Substitutions in a minibinder against RNA pyrophosphohydrolase

The target is RNA pyrophosphohydrolase from Actinomycetes: MPEYTRRSARAIVLDRADRVLLLRSALDPGDPSAGFGWFTPGGGVEPGEDIATTAARELAEEIGLTVPAPTLRWIASTAGPAGFDGGTGYFRDDFLLLRVDRHDVDTSGQTEWERRHYGGHHWWTVPDLHATTEIVYPAGLAALLTDTITGNLPPSPVELPWQP

The starting minibinder is: MRRDDDDDDRDPDEVYRAMKQALRRVFREAGYSEEEFEEFVKSQSNGILYFVFRRVQRRRRRRR

Here is the predicted structure of the unmutated complex.
């Protein structure tokens, strides 16, 4: 397995109404007029963690949802190069599906900074994801969710476009 | 897409530190503490970290 510069693990949380939970975050912390984007819960993979453990830990921290790591199903990845000040790294984000009946987001596990700079959360319908002009990460999420909801998700994880 | 020469032996931890340092400059200029910056990096996907970096770099070049 290649060594990635940085890995993150993300959770795709679907409720019983087939809505996905996304968190809202500033797109440019140095320019508030740049607005916000929408992102799956998750975070950086820590040493010794597998991706399911990472995603489960981040769900508890970011939205107050505690689940066993084995209940998360790896369904997609995006990976690719990115250049920074004379260097190029190779980065990977992995996306794991979790279905819940419902969940009331609890942000008490977020830091004060996170509460201040995350502009909230929203349970998006898949049609709204297809229609929105807002920035949504990962790229290809709406199509992935359409396949998930219609039972057309392949057995191997889907490779999503690397469009950072 | 990968090159098979000495440049490809670069330590990924060095590249990560360079990325992180560039982002830290952005947060510092915006008035955020080191703790606040670390929480942002801990939480975000790699795609968004790079996206933020690109936006800040483009904004800086245009200000010149």
């Amino acid at each position: 397995m290649p060594e990635y510069t940085r890995r993150s693990a993300r959770a795709i949380v679907l409720d019983r109404a087939d809505r996905v939970l996304l968190l809202r975050s500033a797109l440019d912390p140095g320019d508030p007029s740049a607005g916000f984007g929408w992102f799956t819960p998750g975070g950086g993979v820590e040493p010794g963690e597998d991706i399911a453990t990472t995603a489960a830990r981040e769900l508890a921290e970011e939205i107050g949802l505690t689940v066993p790591a084995p209940t998360l199903r790896w369904i997609a990845s995006t990976a690719g190069p990115a250049g920074f000040d004379g260097g190029t790294g190779y980065f990977r984000d992995d996306f794991l599906l979790l279905r819940v009946d419902r969940h009331d987001v609890d942000t008490s596990g977020q830091t004060e900074w996170e509460r201040r700079h995350y502009g909230g959360h929203h349970w998006w319908t898949v049609p709204d994801l297809h229609a929105t002009t807002e920035i949504v990460y990962p790229a290809g999420l709406a199509a992935l969710l359409t396949d998930t909801i219609t039972g057309n998700l392949p057995p191997s994880p889907v490779e999503l476009p690397w469009q950072p | 897409m990968r090159r098979d020469d000495d440049d490809d032996d670069r330590d990924p931890d060095e590249v990560y530190r360079a990325m992180k340092q560039a982002l830290r400059r952005v947060f510092r200029e915006a008035g955020y503490s080191e703790e606040e910056f670390e929480e942002f990096v801990k939480s975000q996907s790699n795609g968004i970290l790079y996206f933020v970096f690109r936006r800040v770099q483009r904004r800086r070049r245009r200000r010149r």

All structures and binding outcomes described here are computed predictions, not measurements.

Round 1. S45P alters the binder loop leading into helix 4, where Ser45 rests against the target's Arg10 and Tyr137. The variant's predicted interaction gains strength over the starting design, so it becomes the template, the design on which further substitutions are made. Pro45 keeps those contacts and adds target Phe39. Its ring probably suits these aromatic neighbours and may also stiffen the loop.

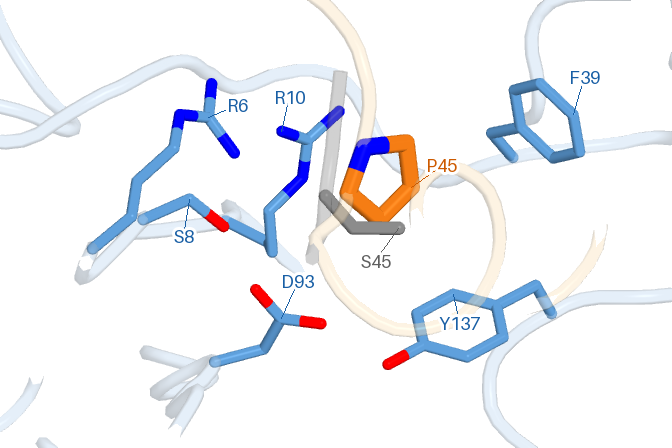
S45P near target Arg10, Phe39 and Tyr137, with the old side chain gray, the new one orange and target residues blue. Throughout, dashed lines are the polar contacts of just the one model drawn; the text follows the consensus of the predictions, so the two can differ.

Round 2. G47W replaces a helix 4 glycine whose backbone hydrogen-bonds to the target's Asp93 and Tyr137. When it is introduced into the template, predicted binding declines, and it is dropped. Trp47 touches target Leu27, Phe39, Ile135, Tyr137, Gln163 and Pro164, but the glycine's hydrogen bonds disappear. The bulky ring likely displaces the backbone, a cost that broader contact does not repay.

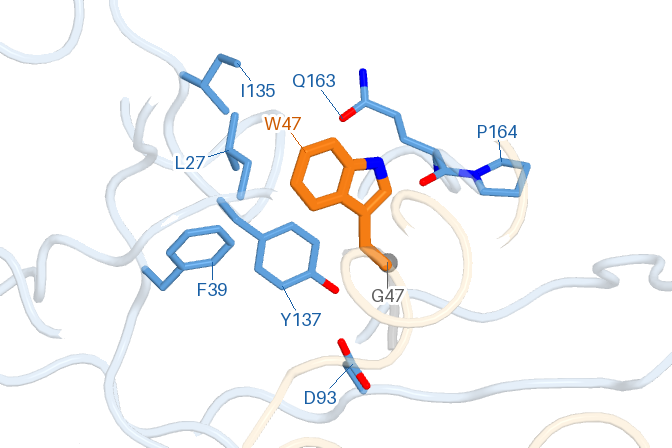
G47W with target Leu27, Phe39, Asp93, Tyr137 and Gln163.

Round 3. R62A shortens Arg62, which lies near the end of binder helix 4 without lasting target contact. The variant looks like neither a better nor a worse binder than the template in the prediction, so the template stays. Ala62 also stays clear of the target, which probably explains the indifference.

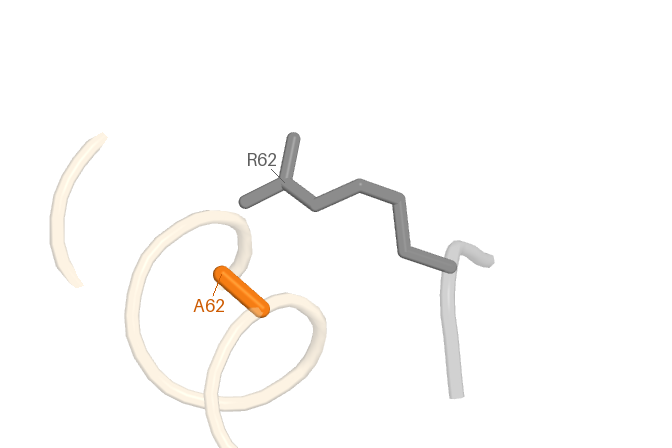
R62A, with the old binder laid onto the new pose and no target residue near enough to draw.

Round 4. S43R changes a helix 3 serine whose backbone hydrogen-bonds to the target's Arg10. The change is predicted to be neutral for binding and is not kept. Arg43 retains that bond and forms salt bridges with target Glu58, Glu61, Glu62 and Glu114. The charges match, but the cost of shedding water and immobilizing a long side chain may cancel the gain.

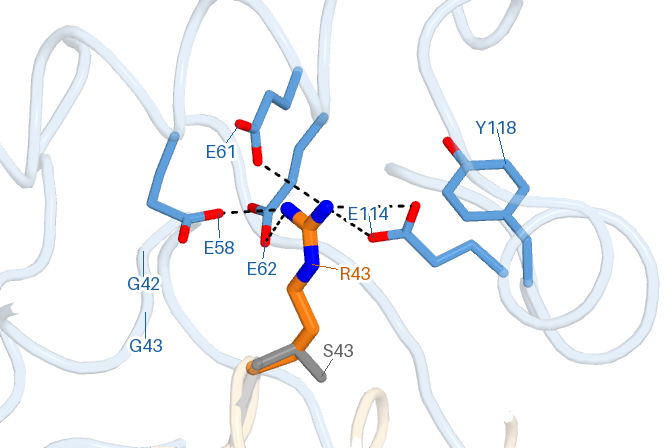
S43R with target Glu58, Glu61, Glu62 and Glu114.

Round 5. V26H and P45E come together. In the binder, Val26 of helix 2 only grazes target Gly30, while Pro45 sits against target Arg10, Phe39 and Tyr137. Judged against the template, the variant's modelled hold is looser, and the pair is discarded. His26 hydrogen-bonds to target Asp28, but Glu45 loses Phe39 and approaches target Asp93, and binder Gly47 loses its backbone hydrogen bonds. Repulsion between Glu45 and Asp93 is a plausible cause, though neither substitution is tested alone.

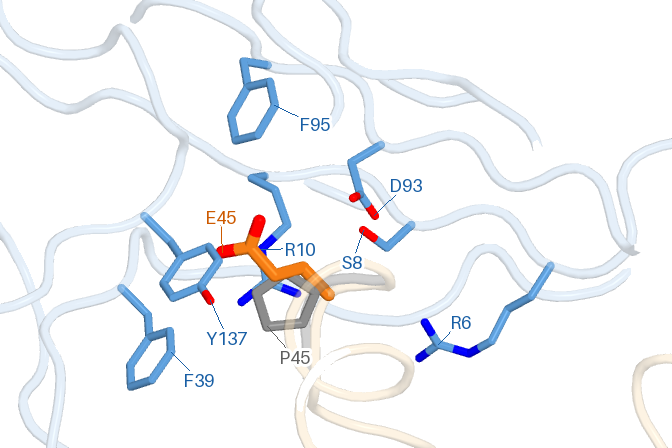
P45E with target Arg10, Phe39, Asp93 and Tyr137.

Round 6. D7S removes a charge from helix 1, where Asp7 just brushes the target's Gly86 and Gly87. Judged against the template, it confers no change in predicted binding and is left behind. Ser7 has no persistent contact, while binder Gln57 gains a hydrogen bond to target Asp85. Position 7 seems too peripheral to matter much.

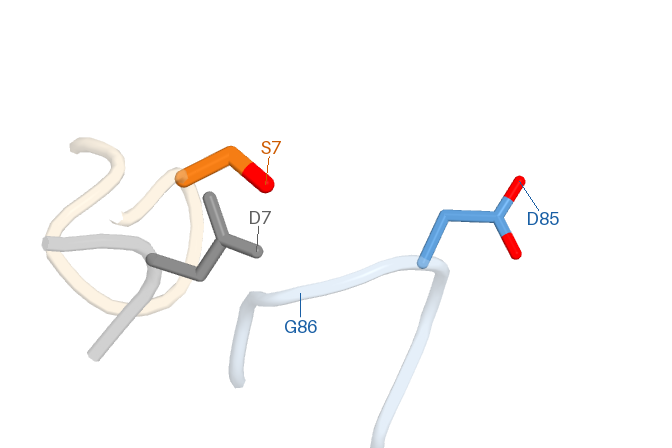
D7S with target Asp85 and Gly86.

Round 7. P45I and R55K replace the loop proline beside target Arg10, Phe39 and Tyr137 and a helix 4 arginine salt-bridged to target Asp28 and Asp31. The predicted interaction loses a great deal of strength against the template, which is retained. The variant cannot be placed reliably on the target, so its contacts are unknown. Branched isoleucine may distort the loop, or lysine may fail to reproduce arginine's bridges, but the two effects cannot be separated.

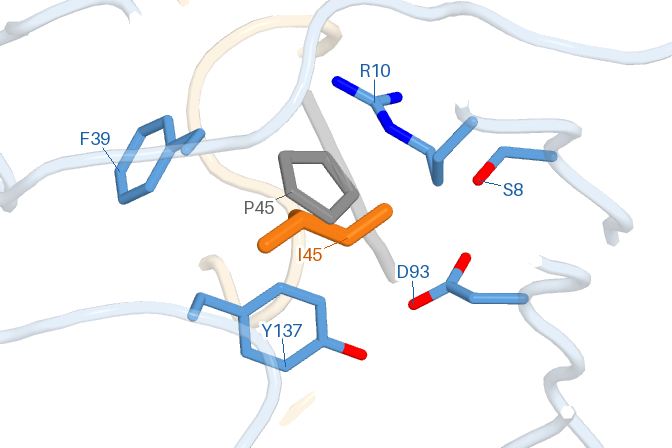
P45I, with the variant laid onto the earlier design's pose, beside target Arg10, Phe39 and Tyr137.

Round 8. M19Q is paired with R62A. Met19, in binder helix 2, lies against the target's Phe84 and Phe91, while Arg62 has no regular partner. When both substitutions enter the template, computed binding improves, and both are carried forward. Gln19 keeps only Phe84, which binder Tyr50 now touches too. Since R62A alone was neutral, M19Q is the likelier contributor. A slim polar side chain may suit the edge of this aromatic patch, where target backbone groups are also within reach.

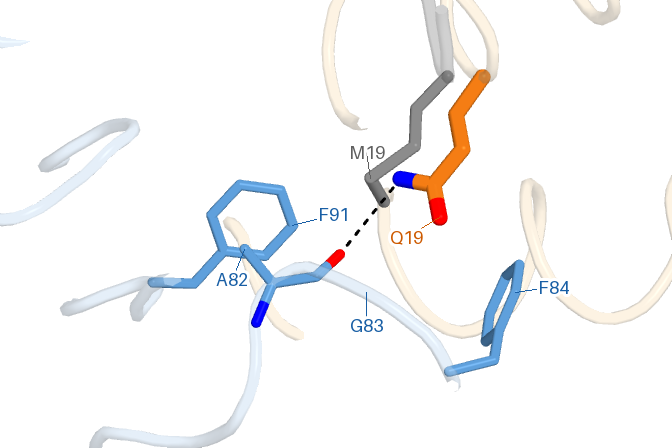
M19Q with target Ala82, Gly83, Phe84 and Phe91.

Round 9. V15M lengthens a helix 2 valine that makes only glancing contact with the target's Thr88. In the model, the variant looks like a worse binder than the template, so valine stays. Met15 meets target Gly87 and Thr88, while binder Gln57 loses target Phe84. A flexible side chain may gain little against this glycine-rich loop, although the contacts do not clearly explain the decline.

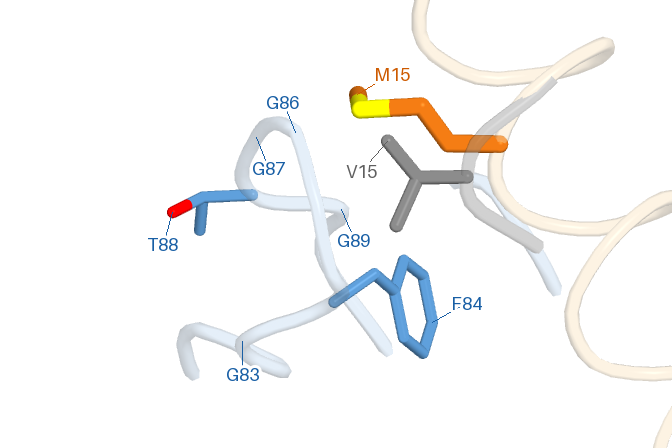
V15M with target Phe84, Gly87 and Thr88.

Round 10. I48L moves a side-chain branch in helix 4, where Ile48 touches the target's Leu27 and Tyr137. The change is predicted to help binding and joins the template. Leu48 keeps Tyr137 and exchanges Leu27 for target Phe39. Isoleucine and leucine are alike in size and hydrophobicity, so a better fit of shape against the aromatic rings is the likely reason.

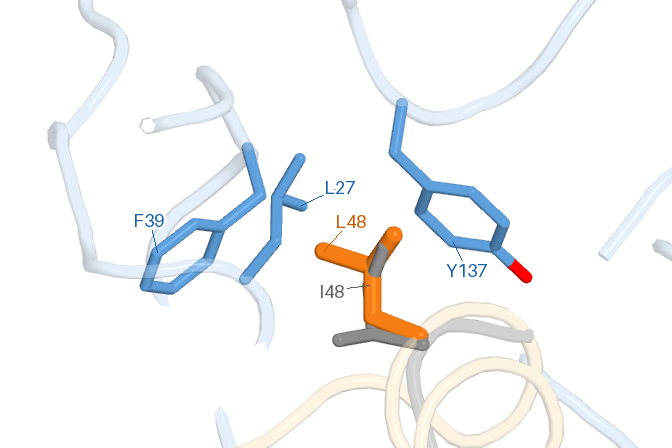
I48L with target Leu27, Phe39 and Tyr137.

Round 11. A30L accompanies Y50M. Ala30 in helix 2 has no stable contact, whereas Tyr50 in helix 4 lies against target Ala82, Phe91, Trp162 and Pro164 and hydrogen-bonds to the backbone of target Gly83. The variant's predicted hold is looser than the template's, and neither substitution is kept. Leu30 skims target Pro29 and Gly30. Met50 preserves the nonpolar contacts and adds target Phe84 but loses the hydrogen bond, and binder Gly47 loses its bond to target Asp93. These polar losses may matter, though either substitution could be responsible.

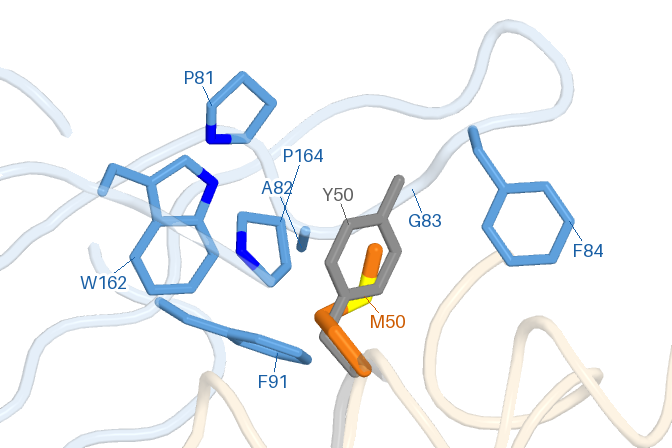
Y50M with target Ala82, Gly83, Phe84, Phe91, Trp162 and Pro164.

Round 12. Y16F and Q44M alter a helix 2 tyrosine touching target Thr5, Arg6 and Phe91 and a loop glutamine whose backbone hydrogen-bonds to that same Arg6. Judged against the template, the pair confers diminished predicted binding and is set aside. Phe16 keeps the tyrosine's contacts, while Met44 reaches target Ser25 and Phe39 and gives up the backbone bond. This suggests a shifted loop, without excluding a role for the missing tyrosine hydroxyl.

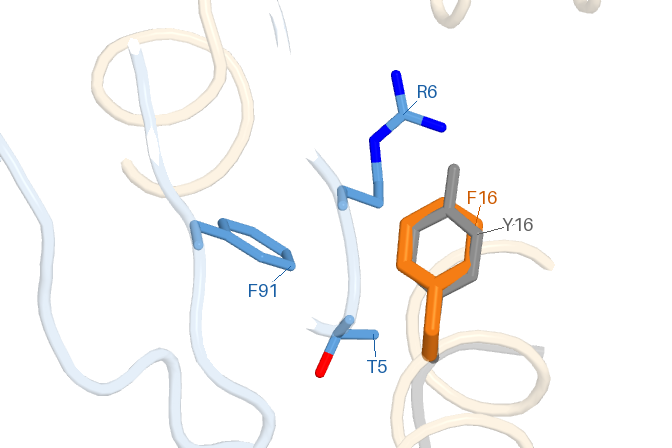
Y16F with target Thr5, Arg6 and Phe91.

Round 13. S43H is combined with Y50N. Binder Ser43 hydrogen-bonds to target Arg10 and Tyr118, and binder Tyr50 engages target Ala82, Gly83, Phe91, Trp162 and Pro164. The modelled interaction keeps the strength of the template, which remains unchanged. His43 trades Tyr118 for hydrogen bonds to target Glu58 and Glu114. Asn50 loses Trp162 but, unlike methionine, preserves the bond to Gly83. That bond may count for more than bulk here, or the substitutions may offset each other.

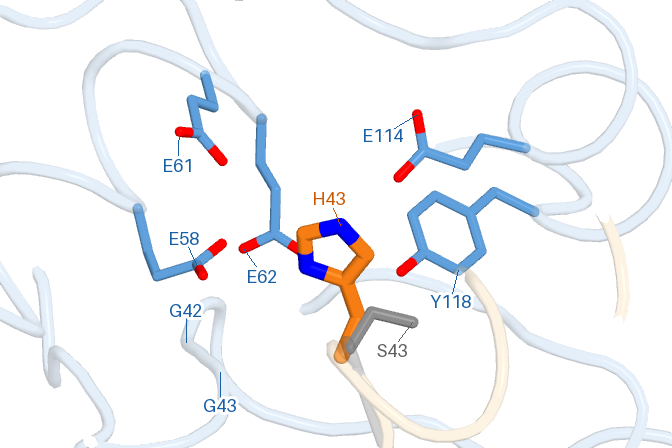
S43H with target Glu58, Glu62, Glu114 and Tyr118.

Round 14. N46K and Q57L both fall in helix 4. Asn46 hydrogen-bonds to the target's Arg6, Arg92 and Asp93 and touches its Phe91, while Gln57 leans on its Phe84. When the pair is introduced into the template, predicted binding declines sharply, and it is rejected. No dependable bound arrangement emerges. Lysine cannot both donate and accept hydrogen bonds as asparagine's amide does, so a broken network is the likelier cause, though Q57L may contribute.

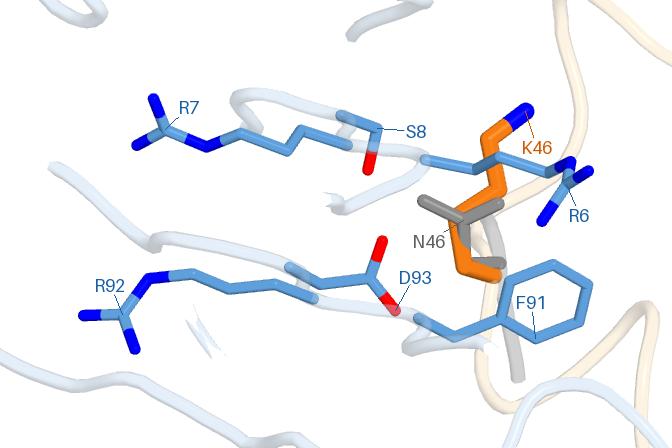
N46K with target Arg6, Phe91, Arg92 and Asp93.

Round 15. Q19H replaces the helix 2 glutamine, which in the current template touches target Phe84 and hydrogen-bonds to the backbone of target Ala82. The modelled variant looks like a far worse binder than the template, so glutamine stays. His19 keeps Phe84 but bonds to the backbone of target Gly87 instead, and binder Phe27 and Phe53 lose target Trp113 and Phe91, respectively. The rigid ring may fit poorly where flexible methionine and glutamine are accommodated.

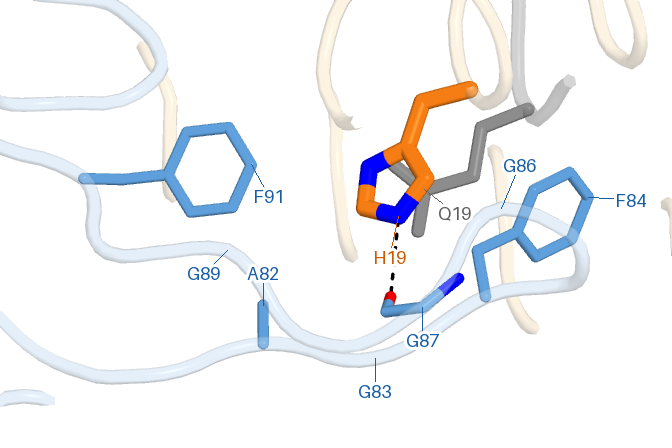
Q19H with target Ala82, Phe84, Gly87 and Phe91.

Round 16. A18F and Q44A change a helix 2 alanine with no sustained target contact and the loop glutamine whose backbone bonds to target Arg6. Together they are predicted to help binding, and both are kept. Phe18 finds no steady partner, and Ala44 retains the backbone bond. Elsewhere, binder Tyr32 gains hydrogen bonds to target Pro29 and His117, as does binder Gln57 to target Asp85. The benefit may be indirect, and it cannot be assigned to either substitution.

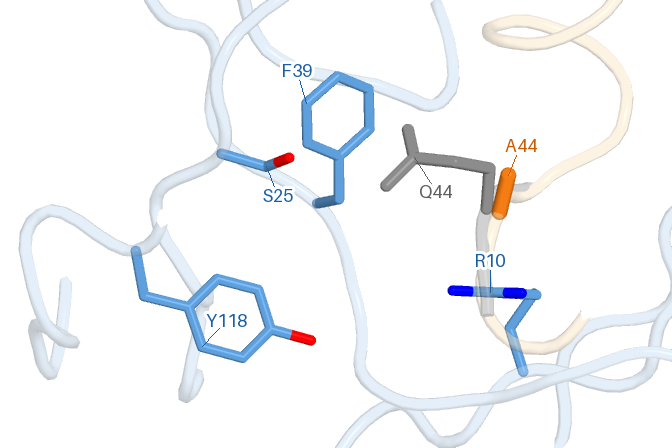
Q44A with target Arg10, Ser25, Phe39 and Tyr118.

The best design overall carries A18F, M19Q, Q44A, S45P, I48L and R62A. It has a confidently modelled interface and is predicted to bind far better than the start.

Its sequence is: MRRDDDDDDRDPDEVYRFQKQALRRVFREAGYSEEEFEEFVKSAPNGLLYFVFRRVQRRRRARR

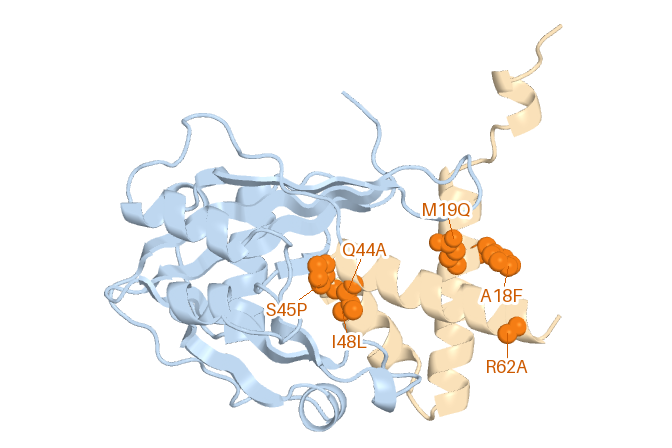
The whole final complex, with the target pale blue, the binder pale orange and side chains that differ from the start as orange spheres.

Against this target, the predictions favor an interface centred on binder residues 41 to 48, whose backbone hydrogen-bonds to target Arg6, Arg10, Gly44, Asp93 and Tyr137. The preferred side chains are proline at 45, asparagine at 46, glycine at 47 and leucine at 48, with alanine accommodated at 44. Nearby, they favor a flexible amide at binder position 19, with binder Tyr16, Tyr50 and Phe53 covering the target's Phe84 and Phe91 patch. On the flanks, the best design sets its aromatic Tyr32 and Phe40 against target Pro29 and Trp113, its Lys42 against target Glu58 and Glu61, and its Arg55 against target Asp28 and Asp31.

The predictions disfavor tryptophan at binder position 47, histidine at 19 and methionine at 15. With less certainty, because they came in pairs, they also argue against glutamate or isoleucine at 45, lysine at 46 and methionine at 44 or 50. Extra salt bridges from position 43 bring no expected gain. Overall, they favor modest changes of shape at the interface that leave the central backbone hydrogen bonds intact.